# Tuning an antibody Fv against holo-[acyl-carrier-protein] synthase

The target is bacterial holo-[acyl-carrier-protein] synthase, the enzyme that attaches a phosphopantetheine arm to acyl carrier protein. The site is a patch of beta strands with an adjoining helix and the loops between them.

Target sequence: MIIGTGIDLVDIPRFERTLERTPRLLQRLFAPSERTLRLASLAARYAAKEALIKALGGSDGVHWTEIEIASEPSGRPVFVLSGSTAAVVAERGITSLHLSMSHDAGLATAFVVAEGAPL

Starting Fv: VH: QVQLVQSGAEVKKPGASVKVSCKASGYTFTDYFMNWVRQAPRQGLEWMGMIYLGSGVTRYAQKFKDRVTMTRDTSTSTVYMELSSLRSEDTAVYYCARNPQTTSPNAMDYWGQGTLVTVSS VL: DIVMTQTPLSLSVTPGQPASISCRSSESSLYSSRSFYLYWYLHKPGQPPQLLIYLLSRRYSGVPDRFSGSGSGTDFTLKISRVEAEDVGVYYCMQATYTSATFGGGTKVEIK

Computed backbone of the complex, before any changes:
């Protein structure tokens, strides 16, 4: 059963200016393993984290640095969640998260599907 | 250094309850899930459930959900697993196991020493 | 509920030779992200279980590089490139969701 969906779109040049303007934003939004990625990859991950929050129906108990995006051997992106964010997902009865990301033409996008059994 | 120290072995009669404790040290207790896993004689590992130590949110395996209760005491950094309506097939070694910081869901990096619970008819 | 089926039930291996353990999930590839949440544990005699592989193919800290995990869909494999005496024990696969975990039945590895 689909519990929720989320989609987000990020303007990469605007995202870059936001990072430059706001010191420590990189540290607030990204796990340590993510912080050295190229700008387009950071923008796609930002979109993925926003899409996840939308699929969860809100940000209560969600911490951005607890959301890591990893790659399967096939190259497919997957979420790796920890802490209170993982607890929120468990509380909602979500058993699977599906993630797709893309970037082109100065934009990054992500789409999330949350599956499970509602409680 | 991470340590998980469990309470000692117990002998119970059928129909009784058992409560096994797991005291954690060497890390921030409330940031992790704690799992409970058992192994009956000549059997494999069997996941029983988990608790998030920050909020107390629990999820139980379907097989045990009517008989198991997991709790924690954040002031003593101790997790408890209580299994009720014991049967002889509940004779097993019971382990607590921590979910590592860098992985989810339900990886188990540090394990307690195990607690033998014997249910004799 | 997921059922995890391991084969073989036991292996007898000459020291220095490779070993391969298979694990199959009853869940279809419909839940493709679930195939990433696959773990391998070793339960040595007299010790609690220990984590070897997490997230399909990642070696846990301190695990020798002779251990490797792979797989996709419902079929997963643990390989030991060169079995040593310290590798004796029962190996378990485990597949997880955000709300549950399921162990395979185990594979006993012995030295000839």
């Amino acid at each position: 059963m689909i519990i929720g969906t989320g989609i987000d779109l990020v303007d990469i040049p605007r995202f870059e200016r936001t990072l430059e303007r706001t010191p420590r934003l990189l540290q607030r939004l990204f796990a340590p393993s993510e912080r050295t990625l190229r700008l387009a990859s950071l923008a796609a991950r930002y979109a993925a984290k926003e899409a996840l929050i939308k699929a969860l129906g809100g940000s209560d108990g969600v911490h951005w640095t607890e959301i890591e995006i990893a790659s399967e051997p096939s190259g497919r992106p997957v979420f790796v969640l920890s802490g209170s964010t993982a607890a929120v997902v468990a509380e909602r009865g979500i058993t699977s998260l599906h993630l797709s990301m893309s970037h082109d033409a100065g934009l990054a996008t992500a789409f999330v599907v949350a599956e499970g059994a509602p409680l | 250094q991470v340590q998980l120290v469990q309470s000692g072995a117990e002998v119970k009669k059928p129909g009784a309850s058992v409560k096994v404790s797991c005291k954690a040290s060497g890390y921030t207790f409330t940031d992790y899930f704690m799992n409970w896993v058992r192994q009956a004689p000549r059997q494999g590992l069997e996941w029983m459930g988990m608790i998030y130590l920050g909020s107390g949110v629990t999820r139980y395996a379907q097989k045990f959900k009517d008989r198991v209760t997991m709790t924690r005491d954040t002031s003593t950094s101790t997790v408890y697993m209580e299994l009720s309506s014991l049967r002889s097939e509940d004779t097993a070694v019971y382990y607590c196991a921590r979910n590592p910081q860098t992985t989810s869901p339900n990886a188990m990096d540090y394990w307690g020493q195990g607690t033998l619970v014997t249910v004799s008819s | 509920d997921i059922v995890m089926t391991q084969t073989p039930l036991s292996l007898s291996v000459t020291p220095g030779q490779p070993a391969s353990i298979s694990c199959r999930s009853s869940e279809s590839s419909l839940y493709s992200s679930r195939s990433f949440y696959l773990y391998w544990y070793l339960h040595k005699p007299g010790q609690p279980p220990q984590l070897l592989i997490y997230l399909l193919s990642r070696r846990y800290s301190g695990v020798p590089d002779r251990f490797s995990g792979s797989g996709s869909g419902t079929d997963f494999t643990l390989k030991i490139s060169r079995v040593e005496a310290e590798d004796v024990g029962v190996y378990y696969c485990m597949q997880a969701t955000y709300t549950s975990a399921t162990f395979g039945g185990g594979t006993k590895v012995e030295i000839k």

HC and LC mark the antibody's heavy and light chains, and numbering runs sequentially along each chain, without an antibody scheme. Every structure and binding outcome here comes from prediction, and none has been measured. Each mutant is built on the reference, the best design so far, and compared with it.

## 1. HC F33W, LC L30Q, LC S35G

This mutant underperforms the starting Fv by a wide margin in silico. In the reference, HC F33 rests against target A86 and A87 on the helix, LC S35 grazes target E72, and LC L30 has no consistent contact. The mutant cannot be placed reliably, so its contacts are unknown. Tryptophan may be too bulky beside the helix, and glycine may loosen CDR-L1.

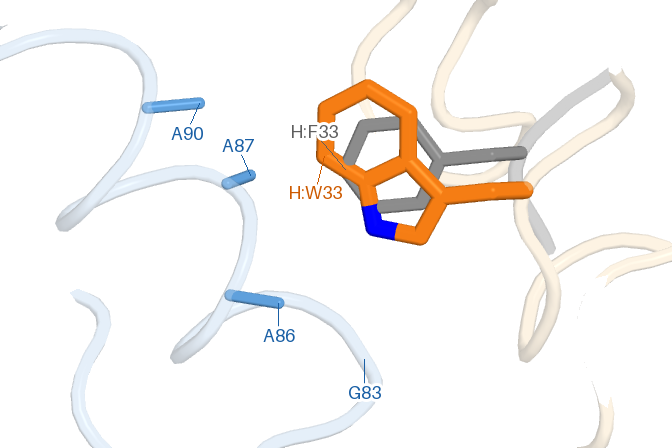
HC F33W, with the old side chain gray, the new one orange, and target G83, A86, A87 and A90 blue. Throughout, dashed lines are the polar contacts of just the one model drawn; the description keeps to bonds found in a majority of the models.

## 2. HC Y52H, LC R34S, LC Y37W

In silico, the reference far outperforms this combination. HC Y52 normally covers target G83, S84 and A87 and hydrogen bonds to the S84 backbone. LC Y37 bonds to the backbone of target F79, while LC R34 only brushes target T95 and S96. No dependable pose emerges for the mutant. Histidine and tryptophan place their donors differently from tyrosine, which could disrupt those backbone bonds.

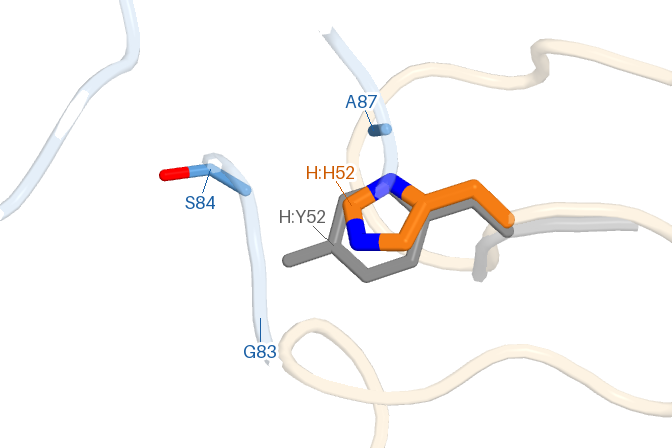
HC Y52H beside target G83, S84 and A87.

## 3. HC R59D, LC Y98M

The pair underperforms heavily in silico. HC R59 hydrogen bonds to the backbone of target A90 and E91, and LC Y98 nestles among target L81, V89 and L97 while bonding to the F79 backbone. The new arrangement is uncertain. Plausibly, aspartate puts an unwelcome negative charge near target E91, and flexible methionine fills the hydrophobic patch less well than a ring.

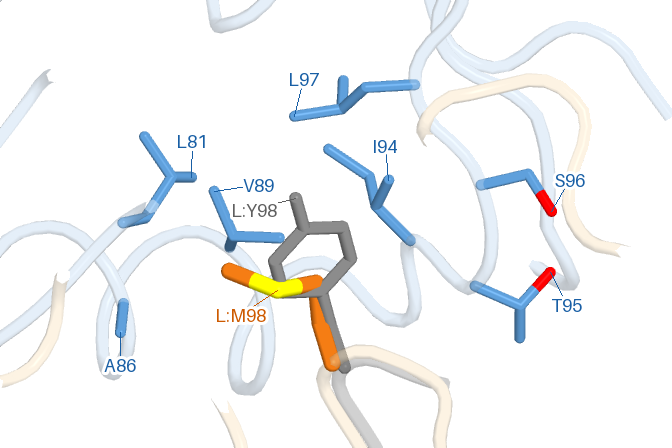
LC Y98M, overlaid on the earlier design's pose, near target L81, V89 and L97.

## 4. HC Q101S, LC L30T, LC F36V

Computed performance falls far below the reference. LC F36 spans target A70, E72 and V78, whereas HC Q101 just reaches target S82 and LC L30 has no steady partner. Short, branched valine might lose that coverage or distort the loop, but without a trustworthy pose the cause stays open.

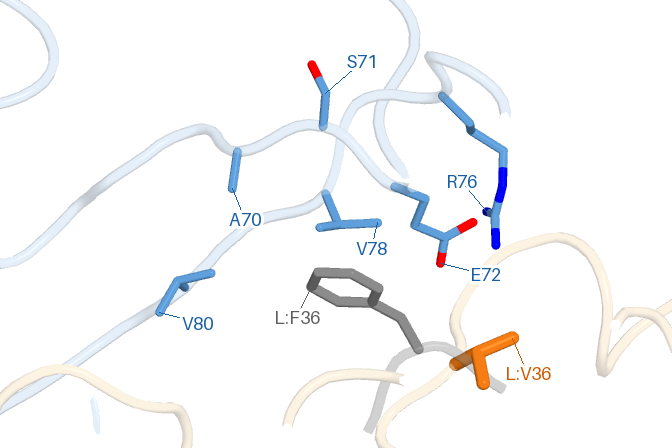
LC F36V facing target A70, E72 and V78.

## 5. HC Y52F, LC S32D, LC Y37V

These substitutions also underperform badly in silico. They remove the hydroxyls through which HC Y52 and LC Y37 bond to the backbone of target S84 and F79, respectively. They also put an acid where LC S32 skims target E72, R76 and H98. No convincing complex is predicted, and the missing hydrogen bonds are reasonable suspects.

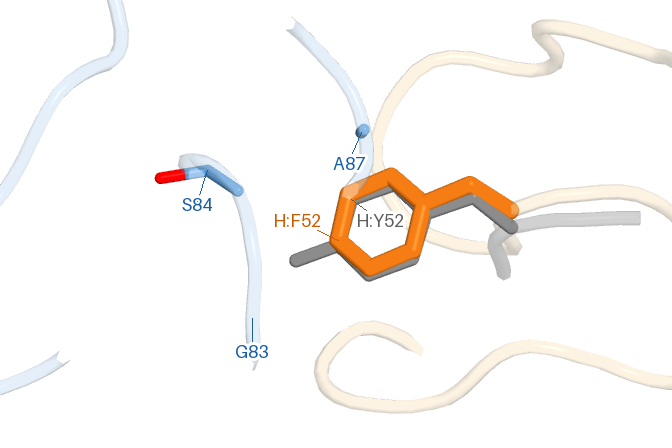
HC Y52F next to target G83, S84 and A87.

## 6. HC V57H, HC T103R, LC R58L

The reference outperforms this mutant by a long way in silico. HC V57 leans on target E91, HC T103 lightly touches target V80 and L81, and LC R58 grazes target A70. The mutant has no reliable pose, and these modest contacts do not explain so large a drop.

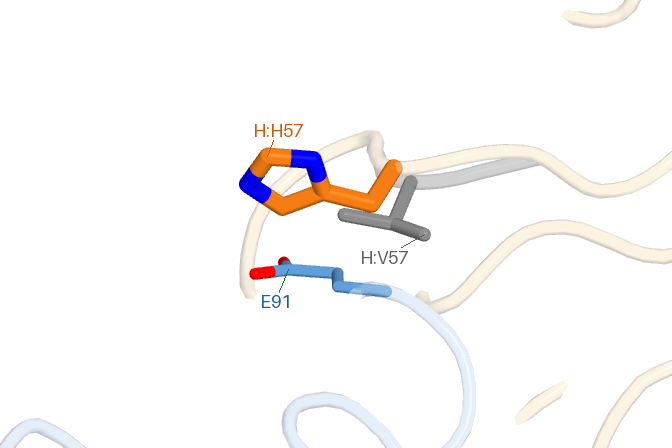
HC V57H alongside target E91.

## 7. HC S55R, HC V57Y, LC L55M

This mutant roughly matches the reference in silico and is not carried forward. HC S55 has no steady contact, but arginine there hydrogen bonds to target S84 and forms a salt bridge with target E91. HC Y57 keeps valine's contact with target E91 and adds packing and a backbone bond at target A90. LC M55 sits on target V80, as leucine does.

Meanwhile, HC R59 loses its hold on target E91, and LC T99 leaves target G93. The gains may simply be offset by the losses.

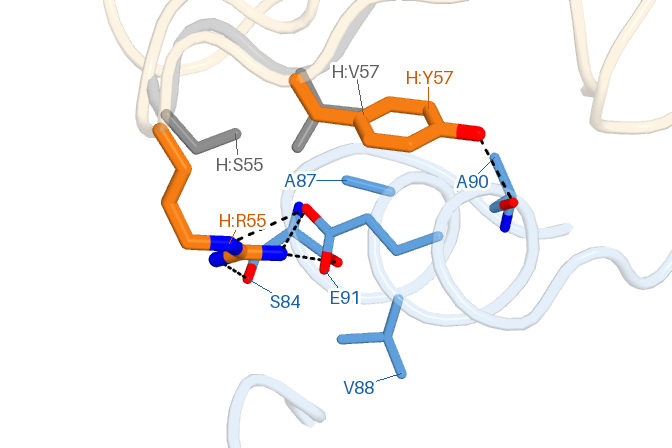
HC S55R and HC V57Y near target S84, A90 and E91.

## 8. HC T102I, LC L55D, LC Y98N

The set underperforms severely in silico. LC L55 covers target V80, LC Y98 occupies the patch formed by target L81, V89 and L97, and HC T102 only brushes target E68 and V80. The mutant's placement is unresolved. Aspartate and asparagine probably suit these greasy surfaces poorly, since burying polar groups without partners is costly.

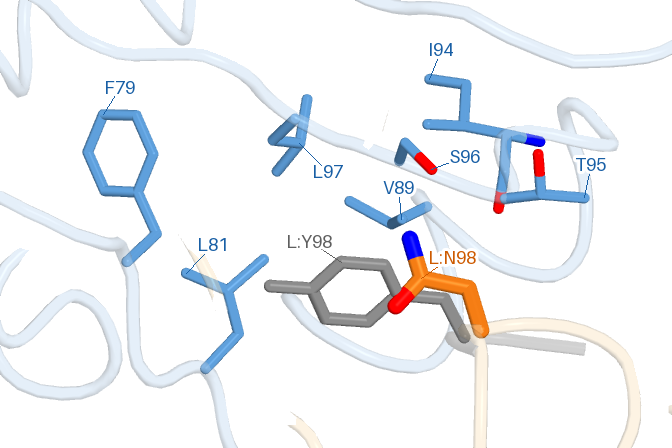
LC Y98N, superimposed on the earlier design's pose, with target F79, L81, V89 and L97.

## 9. LC F36L, LC Y98F

This pair outperforms the starting Fv by a wide margin in silico and becomes the reference. LC F98 gives up tyrosine's bond to the target F79 backbone, keeps target L81, V89 and L97, and adds S96. LC L36 retains target V78 but releases A70 and E72. Its neighbor LC S35 now hydrogen bonds to target E72 through both backbone and side chain, while HC S104 loses its bond and packing with target L81.

Phenylalanine may settle better into the hydrophobic patch, and leucine may give target E72 room to meet the loop. Neither substitution is tested alone, so the credit belongs to the pair.

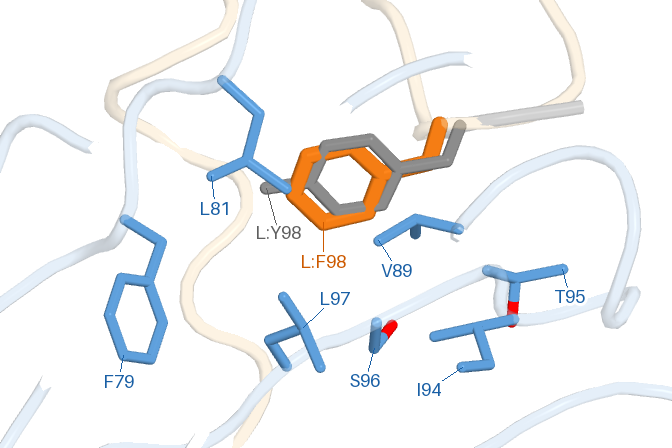
LC Y98F among target F79, L81, V89, S96 and L97.

## 10. HC Y52T, HC R59S, LC T97S

Against the new reference, this mutant underperforms sharply in silico. HC T52 touches target E91 in place of tyrosine's contacts with G83, S84 and A87. HC S59 loses arginine's grip on target A90 and E91, while LC S97 still meets target T95.

Elsewhere, HC F33 gains target A90 and HC S55 bonds to target E91, but LC R34 loses its bond to target S96 and LC S35 its backbone bond to target E72. The shorter HC side chains seem unable to hold the helix in the same way.

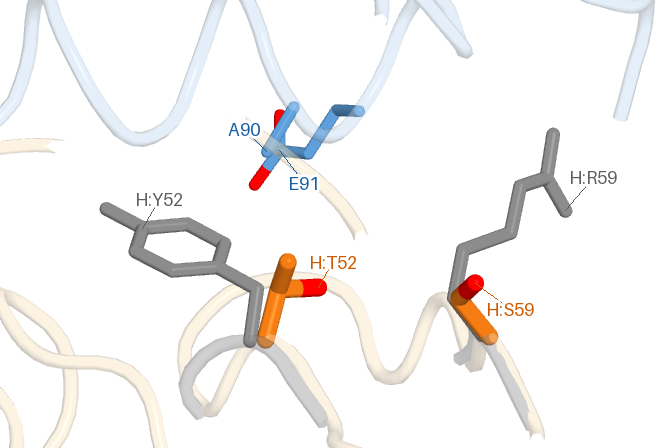
HC Y52T and HC R59S near target A90 and E91, with the old binder overlaid on the new pose.

## 11. HC V57L, HC N99I, LC F98Y

The reference strongly outperforms this mutant in silico. LC Y98 regains the target F79 backbone bond but drops S96. HC L57 adds target A90 to its E91 contact, and HC position 99 has no steady contact either way. HC R59 loses its packing on target A90 and its bond to E91, and the LC S35 backbone lets go of target E72. This fits a preference for phenylalanine at LC 98, although the HC substitutions could also be responsible.

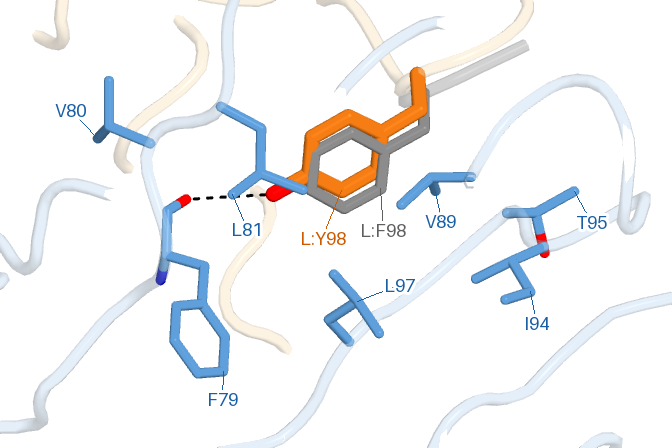
LC F98Y beside target F79, L81, V89 and L97.

## 12. HC S104N, HC N106T, LC R34P

This mutant outperforms the reference in silico, and all three substitutions are kept. Where HC S104 hardly reaches target L81, the longer asparagine hydrogen bonds to its backbone. LC P34 trades arginine's bond to target S96 for packing against target V78. HC position 106 has no consistent contact before or after.

The LC L36 backbone also gains a bond to target E72, while LC T97 and LC T99 lose target T95 and G93, respectively. Proline may stiffen CDR-L1 in a suitable shape, though its contribution is not isolated.

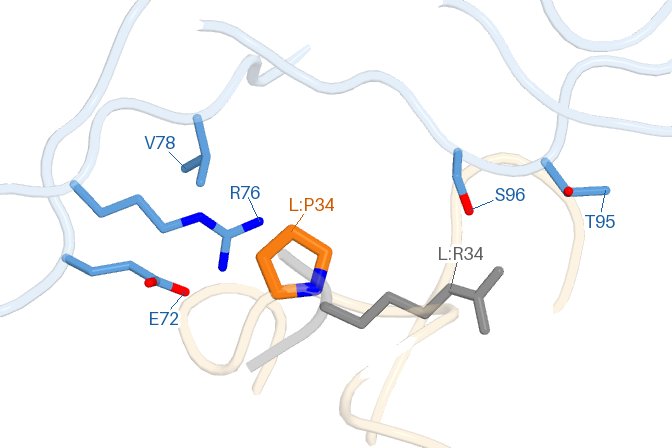
LC R34P with target E72, V78 and S96.

## 13. HC Y52W, HC P105A, LC L55W

In silico, this combination underperforms by a large margin. In the reference, HC Y52 fits against target G83, S84 and A87, HC P105 against target A86, and LC L55 against target V80. No credible pose is found for the mutant. The tryptophans may crowd these contacts, and alanine may make CDR-H3 too flexible.

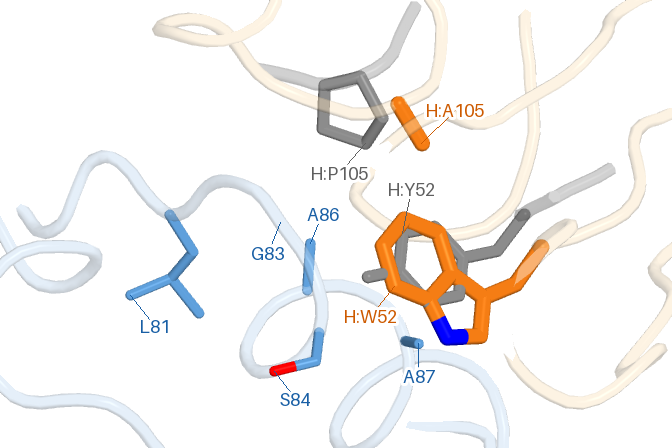
HC Y52W and HC P105A near target G83, S84, A86 and A87.

## 14. LC S32V, LC S35R

The pair underperforms the reference in silico. LC S32 bonds through its backbone to target S96, whereas valine merely brushes T95 and S96. LC R35 keeps the backbone bond to target E72 but replaces serine's side-chain bond with packing, and no salt bridge appears despite the opposite charges. HC R59 gains packing on target E91, apparently too little to offset the lost hydrogen bonds.

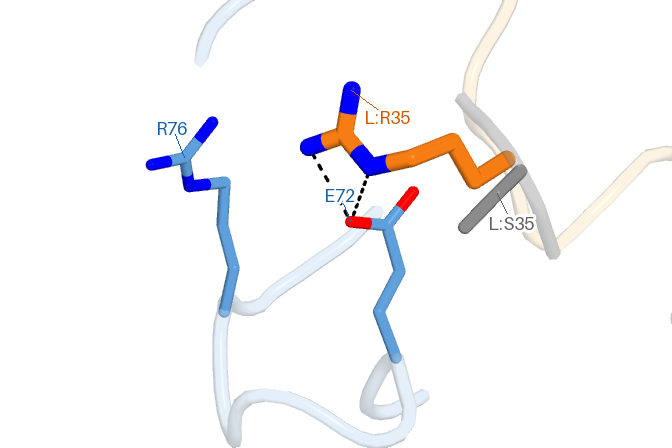
LC S35R beside target E72 and R76.

## What this target wants from a binder

The best design is mutant 12, which far outperforms the start in silico and has a confidently predicted interface. It carries HC S104N, HC N106T, LC R34P, LC F36L and LC Y98F.

Final Fv: VH: QVQLVQSGAEVKKPGASVKVSCKASGYTFTDYFMNWVRQAPRQGLEWMGMIYLGSGVTRYAQKFKDRVTMTRDTSTSTVYMELSSLRSEDTAVYYCARNPQTTNPTAMDYWGQGTLVTVSS VL: DIVMTQTPLSLSVTPGQPASISCRSSESSLYSSPSLYLYWYLHKPGQPPQLLIYLLSRRYSGVPDRFSGSGSGTDFTLKISRVEAEDVGVYYCMQATFTSATFGGGTKVEIK

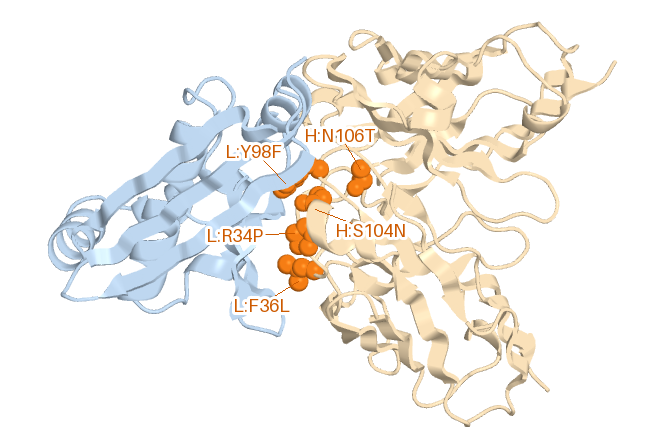
The final complex, with the target pale blue, the binder pale orange, and side chains that differ from the start as orange spheres.

The predictions favor phenylalanine at LC 98 against target L81, V89 and L97. Nonpolar side chains of moderate size cover the neighboring surface: LC P34 and L36 on target V78, LC L55 on target V80, and LC L56 on target P73. On the helix, the favored arrangement has HC F33 and P105 against target A86, HC Y52 bonding to the backbone of target S84, and HC R59 to that of target A90.

Well-placed polar groups complete the modelled interface. LC Y37 and HC N104 reach the backbone of target F79 and L81, the small LC S32 and S35 engage target S96 and E72, and LC R58 pairs with target E68.

The predictions disfavor combinations that replace HC Y52 or LC Y37, shorten HC R59, remove the ring at LC 98, or introduce tryptophan at existing contacts. Because every mutant changes several positions, these are patterns across combinations, and the effect of any single substitution remains an inference.